User: The target is a bacterial type 11 methyltransferase: MNNTDRFTGKARAYAQGRPDYPSSVVGLLTRESRRENPRLADIGSGTGILSRAMLERGWTVYGVEPNDDMRKEAEKRLSAFPRFHSVAGTAERTGLPGSSVDLVTAAQSFHWFDAAAFKRECRRILSGGGKVALIWNSRVEDSPVVREEGNIHRLYCPCFYGFSGGLAKLTDSIGAFFNHRFQIFRFPNDLSYTREQYLRRMMSTSYALTEGGEERSSWLDALEKLFDRFETEGRVTVPNETVVYLGKC
The starting minibinder has 63 residues: GYEISEVKIIPNKEKGVYRVQADVSSVNGYPFLLIEMFPMSDGLTDKELTELFLREARYFAQR

This is the structural model for those sequences.
């Protein structure tokens, strides 16, 4: 057995289980350039969920992703889009030419970056007037569904540290990144899942138990029982929001 | 059209900013909370903060 087989399966589960972005979020992002052929650097593009949404709106997209498994999955999923350019790079060193993009996005990823280095790289690759959008999807923790989800994960998942733990600690870093001038958009984005979609999404999380783990079947069984308690017409609604921080860096 | 709620101005002296916010319902009826941070060092009055914020809110509400 080799490491390639392990990672290939995980990347596909991520792609299949990840939520779409609301059309209003994509709409917000697309009006950040008036160019006929606007250009996006999607930093930490993963399996290409945001990249695809922007490609469908006619943008050229440079998907910058250091992880081989995630990047290969994005290349596969986006093969039909000639304006998609797959780049093996990091937030701090993208490999893109100076002044080559009109917008930079970083979804679910800014907290991993060296913020000062990322700011310098964004300034280098953005054309004049270009902005950065930092994006998080987050559970609404005060809901019954999300409270029970959290309890299940705390019981079974040793790597679970909470749903939104870290964004509060980033407030000062985000402020400095945008020179204390930025906008925040909070979009309701409740997520609706069939049983299969729900379980797939849970298996795609960073804290998901690995295949063959001793408690994986018990964890999944608990999640399926949660689904059964909260579903309506074969779908569970999980309260969620998308938050966008937008500004010049 | 669109709707914009009452604009709230919330000073944060520790961080040296005004947090200015309102709920927006866009022309497509999709709601969001808009928040804009303004450095206190800009010296803007409440009226100026409100006017600048509403200009941006209307821009985003119409899209």
């Amino acid at each position: 057995m080799n490491n390639t087989d392990r990672f290939t399966g995980k990347a596909r589960a991520y792609a299949q289980g990840r939520p779409d972005y609301p059309s209003s979020v994509v709409g917000l992002l697309t009006r950040e350039s008036r160019r006929e052929n606007p250009r996006l650097a999607d930093i930490g593009s993963g399996t290409g969920i945001l990249s695809r949404a922007m490609l469908e709106r006619g943008w050229t997209v440079y998907g910058v992703e250091p992880n081989d498994d995630m990047r290969k999955e994005a290349e596969k999923r986006l093969s039909a889009f000639p304006r998609f350019h797959s780049v093996a790079g990091t937030a701090e060193r993208t490999g893109l030419p100076g002044s080559s993009v009109d917008l930079v996005t970083a979804a679910q990823s800014f907290h991993w970056f060296d913020a000062a280095a990322f700011k310098r790289e964004c300034r280098r690759i953005l054309s004049g007037g270009g902005k950065v959008a930092l994006i998080w999807n987050s559970r609404v923790e005060d809901s019954p569904v999300v409270r029970e989800e959290g309890n299940i994960h705390r019981l079974y998942c040793p790597c679970f540290y909470g749903f939104s733990g870290g964004l509060a600690k980033l407030t000062d870093s985000i402020g400095a990144f945008f020179n204390h001038r930025f906008q925040i958009f909070r979009f309701p984005n409740d997520l609706s899942y069939t049983r299969e979609q729900y379980l797939r999404r849970m298996m795609s999380t960073s804290y998901a138990l690995t295949e063959g783990g001793e408690e994986r079947s018990s964890w999944l069984d608990a999640l399926e029982k949660l689904f059964d308690r909260f579903e309506t017409e074969g779908r569970v609604t999980v309260p969620n929001e998308t938050v966008v921080y937008l500004g010049k860096c | 059209g669109y709707e914009i709620s009452e604009v709230k101005i919330i000073p944060n002296k520790e961080k040296g900013v005004y947090r200015v916010q309102a709920d927006v319902s866009s022309v497509n009826g999709y709601p969001f909370l808009l928040i804009e941070m303004f450095p206190m060092s800009d010296g803007l009055t409440d009226k100026e903060l409100t006017e600048l914020f509403l200009r941006e809110a209307r821009y985003f509400a119409q899209r």
Where do they meet?

Reply: The binder's third strand pairs with a target strand, with backbone hydrogen bonds from L33, I35 and M37 to target R186, I184 and F182. The binder's helix and tail reach the target helix bearing L28 and R31. All structures and outcomes here are computational estimates, not measurements.

User: Rate I35R as a modification to the binder.

Reply: Very harmful, by prediction. Binder I35 rests against target I184 within the paired strand. With arginine, no reliable bound arrangement emerges, perhaps because a long, charged side chain suits that hydrophobic neighbour poorly.

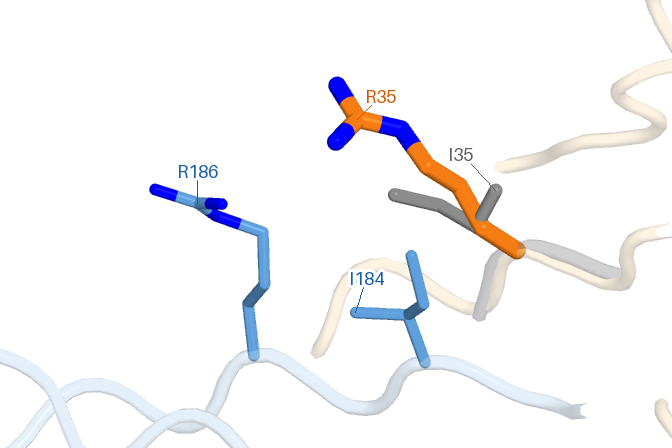
I35R near target I184 and R186, with the old side chain gray, the new one orange and target residues blue. Here and below, any dashes link polar atoms that lie close in one sampled model; the text goes by what most predictions agree on, which may be fewer bonds.

User: If E36D and F60I were the only differences from the incumbent, the best design so far, would binding remain the same?

Reply: No, it is predicted to decrease. On the binder strand, D36 keeps the salt bridge to target R181. On the helix, I60 keeps target F185 but trades L28 and Q183 for R31. The branched side chain may fit less well, though neither substitution is isolated.

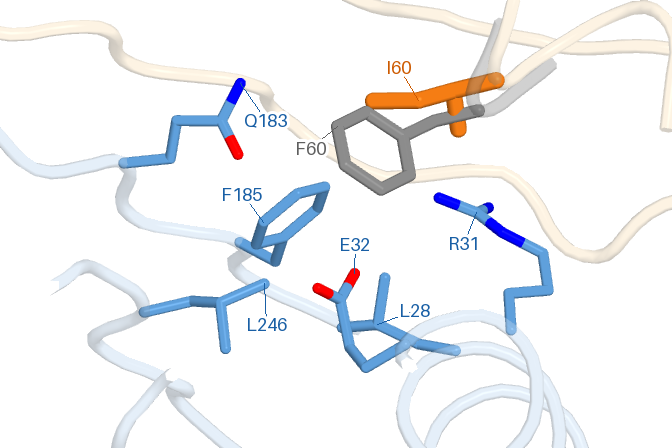
F60I among target L28, R31, Q183 and F185.

User: Is the I35L design better, worse or the same as the incumbent?

Reply: Worse, in the predictions. Leucine keeps the backbone bond and packing with target I184 and also touches R186. Those contacts don't explain the decline; isoleucine's greater preference for strands might.

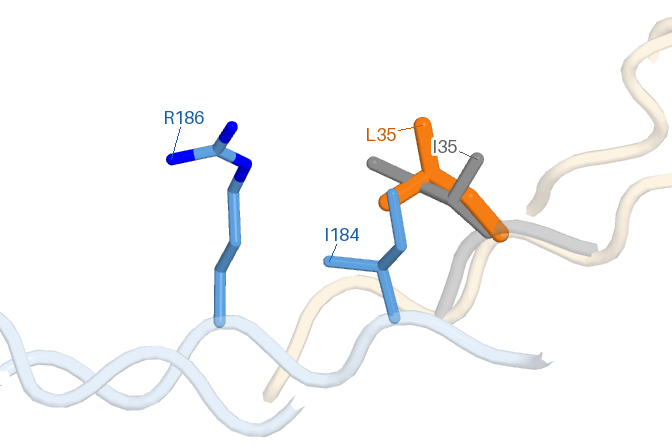
I35L beside target I184 and R186.

User: Describe the consequence of F32L with E56P.

Reply: A steep predicted decline. In the incumbent, strand residue F32 lies against target F185 and F187, and helix residue E56 hydrogen-bonds to target Q183. This design cannot be placed with confidence. Lost aromatic packing, a helix disrupted by proline, or both could be responsible.

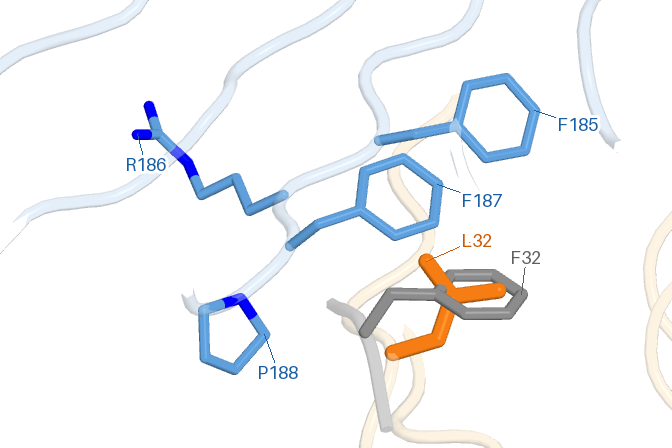
F32L near target F185 and F187.

User: Would F32R with F60L hurt how this binder sticks?

Reply: No, no real effect is predicted, although the binder sits differently. R32 keeps target F185, loses F187 and hydrogen-bonds to Q183, while L60 has no consistent partner. The shift makes either substitution hard to judge, and the start remains the incumbent.

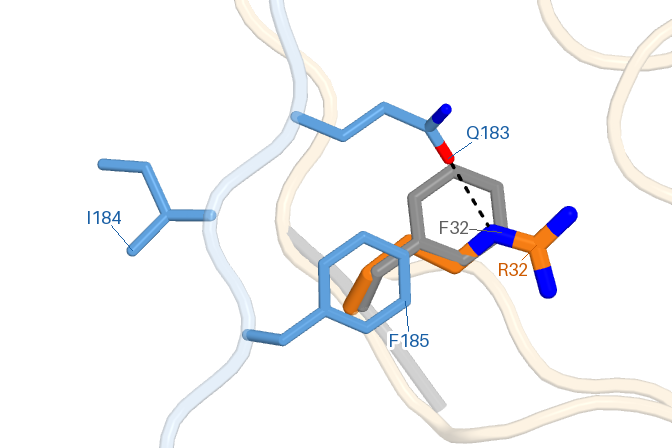
F32R near target Q183 and F185, with the old binder laid onto the new pose.

User: Summarise the consequence of Y59F.

Reply: Essentially unaltered predicted binding. On the binder helix, tyrosine only grazes target R31, whereas phenylalanine packs against it and hydrogen-bonds to it through the backbone. These contacts bring no clear advantage, so Y59 stays.

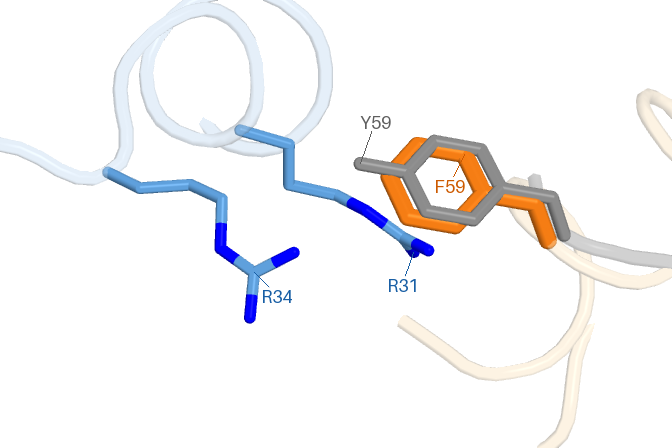
Y59F beside target R31 and R34.

User: Rate F60M as a modification.

Reply: Neutral, by prediction. Methionine retains target L28 and F185 and exchanges Q183 for R31, while binder E36 loses its salt bridge to target R181. A flexible hydrophobic chain can apparently stand in for the ring.

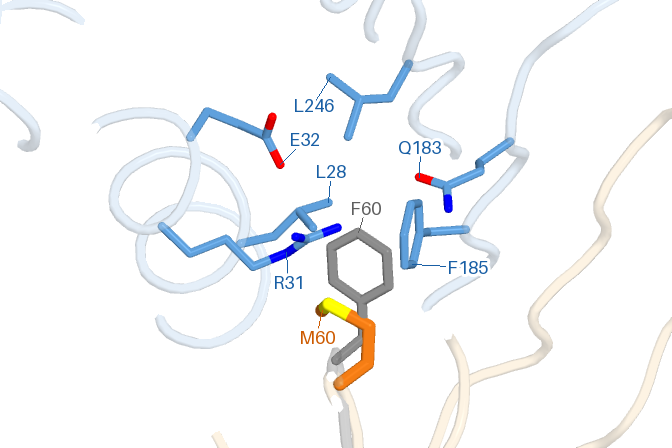
F60M among target L28, R31, Q183 and F185.

User: With F60Y as the only difference, would binding remain the same?

Reply: No, it is predicted to increase. The ring still lies against target L28 and F185, and now hydrogen-bonds to E32. The added hydroxyl plausibly helps by reaching the polar rim of a hydrophobic patch. The backbones of binder Y59 and Q62 also gain hydrogen bonds to target R31. This design becomes the incumbent.

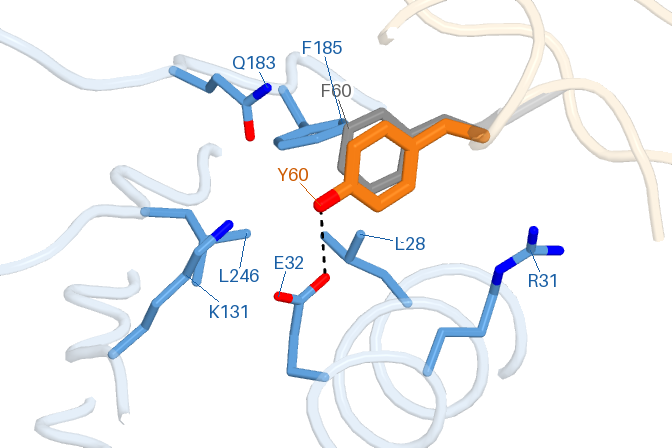
F60Y among target L28, R31, E32 and F185.

User: Is L34F better, worse or the same as that incumbent?

Reply: Better, as modelled. Leucine on the binder strand touches only target F185, while phenylalanine spans both Q183 and F185. The broader ring probably covers this face of the target strand more fully. Although binder D42 loses its salt bridge to target R181, L34F carries forward with F60Y.

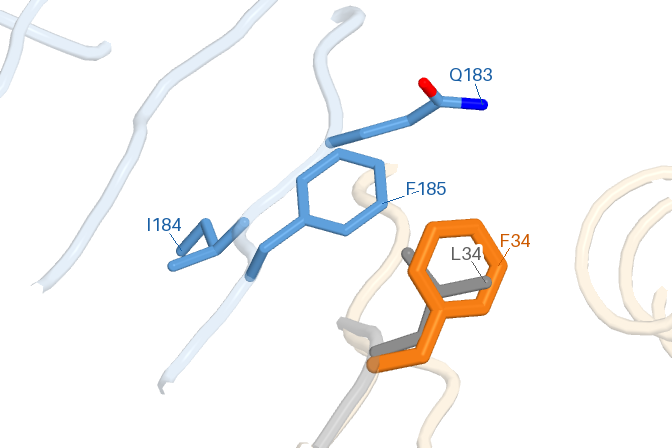
L34F beside target Q183, I184 and F185.

User: Describe the predicted consequence of Y30F.

Reply: None. Either ring at this binder strand position rests on target S24, suggesting that the hydroxyl contributes little. Y30 stays.

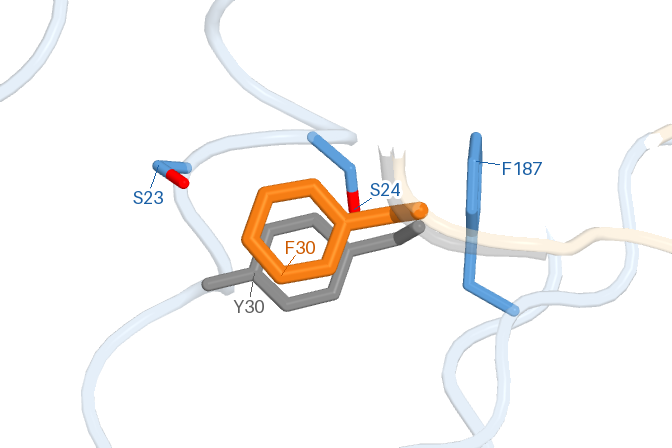
Y30F near target S23, S24 and F187.

User: Would I35Y hurt binding?

Reply: Yes, it's predicted to hurt. Like leucine, tyrosine preserves the contacts with target I184 and adds R186, so no lost contact accounts for the result. All three replacements lack isoleucine's branch next to the backbone, which may steady the paired strand.

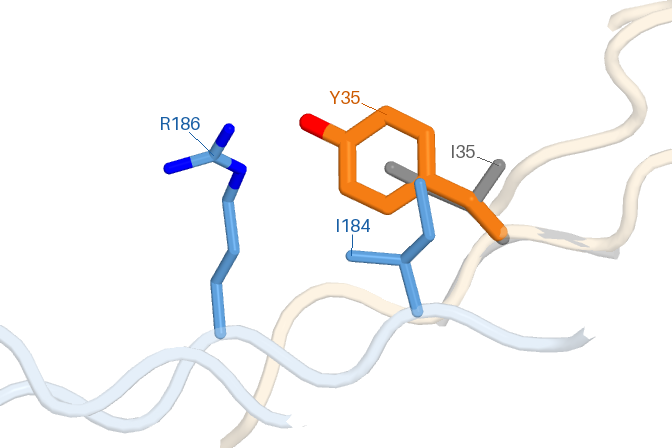
I35Y beside target I184 and R186.

User: Summarise the consequence of L52I with R63I.

Reply: Enhanced predicted binding. The binder's terminal R63 sits against target R31, another positive charge; I63 instead nestles against S24, G27 and L28 on the target helix. On the binder helix, L52 has no lasting target contact and I52 only brushes target R181. Less repulsion and new hydrophobic packing at the tail are plausible reasons, but the substitutions are not separated. Both join the incumbent.

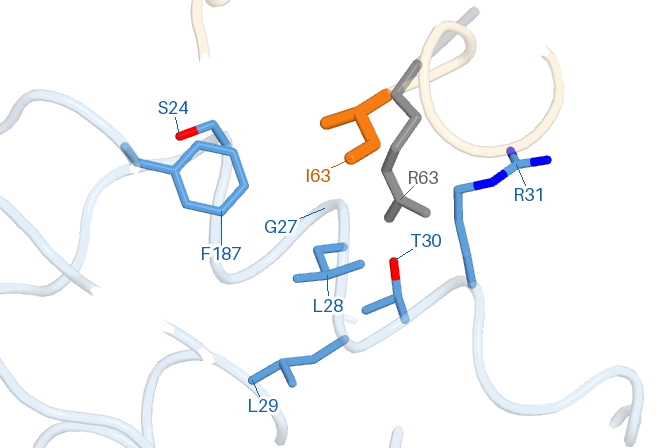
R63I near target S24, G27, L28 and R31.

User: Rate I52S as a modification.

Reply: Neutral, as computed. Serine gives up the marginal contact with target R181, whose salt bridge passes from binder E36 to D42. Position 52 seems to matter little to the interface, and I52 stays.

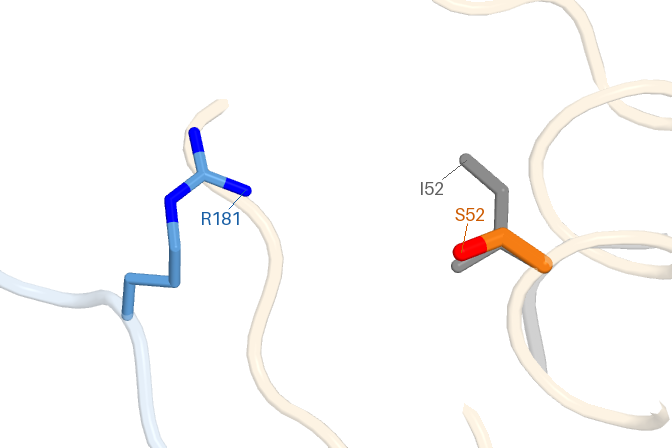
I52S near target R181.

User: If Y30H and P31V were the only differences, would binding remain the same?

Reply: Yes, it is expected to stay about the same. On the binder strand, histidine meets target S23 and S24 as tyrosine does. Proline rests against target P188, whereas valine only skims F187 and P188. This end of the strand appears tolerant, and the incumbent stands.

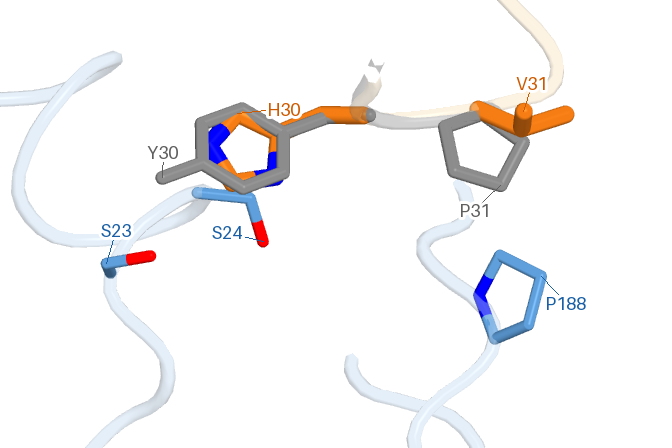
Y30H and P31V near target S23, S24 and P188.

User: Is I52K with Y59F better, worse or the same?

Reply: About the same, by prediction. Binder K52 finds no steady partner. F59 keeps its packing and backbone hydrogen bond with target R31, but lacks the hydroxyl that bonds to that residue's backbone. As with Y59F alone, the hydroxyl looks dispensable. Neither substitution is kept.

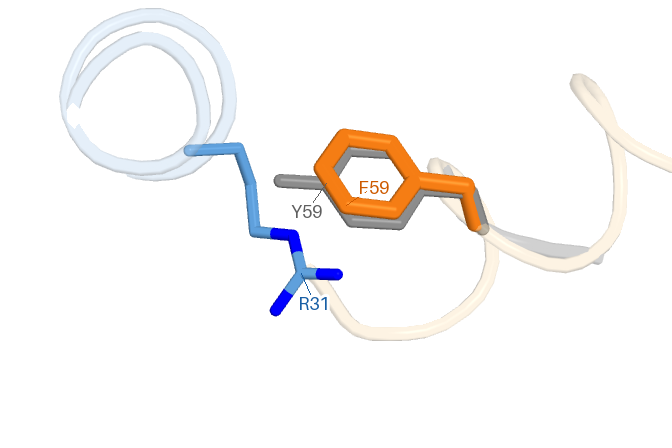
Y59F beside target R31.

User: Describe the consequence of Y60R.

Reply: No clear predicted change. Arginine keeps packing against target L28 and F185, still hydrogen-bonds to Q183, and forms a salt bridge with E32. Its long stem and polar tip may do much the same job as tyrosine, with the nearby positive charge of target K131 possibly offsetting any gain. Y60 stays.

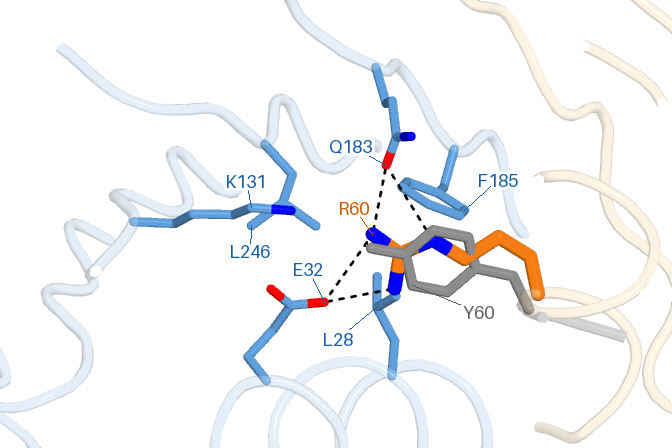
Y60R among target L28, E32, K131, Q183 and F185.

User: Which design is best overall?

Reply: The one carrying L34F, L52I, F60Y and R63I. It is predicted to bind far better than the start, with a confidently modelled interface: GYEISEVKIIPNKEKGVYRVQADVSSVNGYPFLFIEMFPMSDGLTDKELTEIFLREARYYAQI

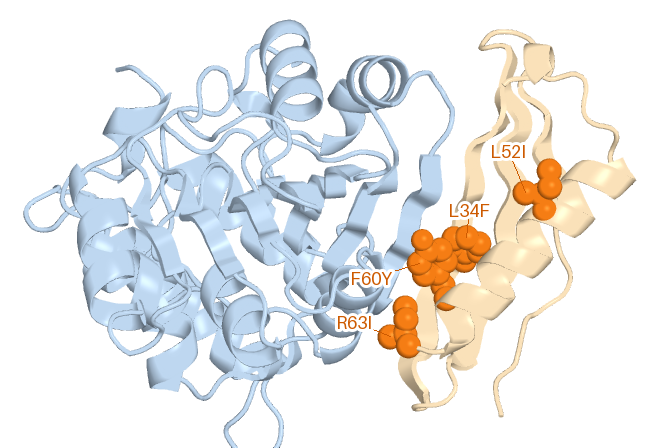
The final complex, with the target pale blue, the binder pale orange and the side chains that differ from the start as orange spheres.

User: What does this target want from a binder?

Reply: The predictions favor a strand paired with target F182 to R186 through binder positions 33, 35 and 37. Isoleucine suits position 35, and phenylalanine at 34 covers target Q183 and F185, alongside binder F32 on target F185 and F187.

At binder position 60, they favor a hydrophobic body against target L28 and F185 with a polar tip reaching E32, as tyrosine or arginine supplies. At 63, a hydrophobic residue appears preferable to a positive charge near target R31, though that rests on a paired substitution. Binder positions 30, 31, 52 and 59 tolerate the changes tried.

They argue against leucine, tyrosine and especially arginine at 35, against E36D with F60I, and strongly against F32L with a proline in the helix at 56.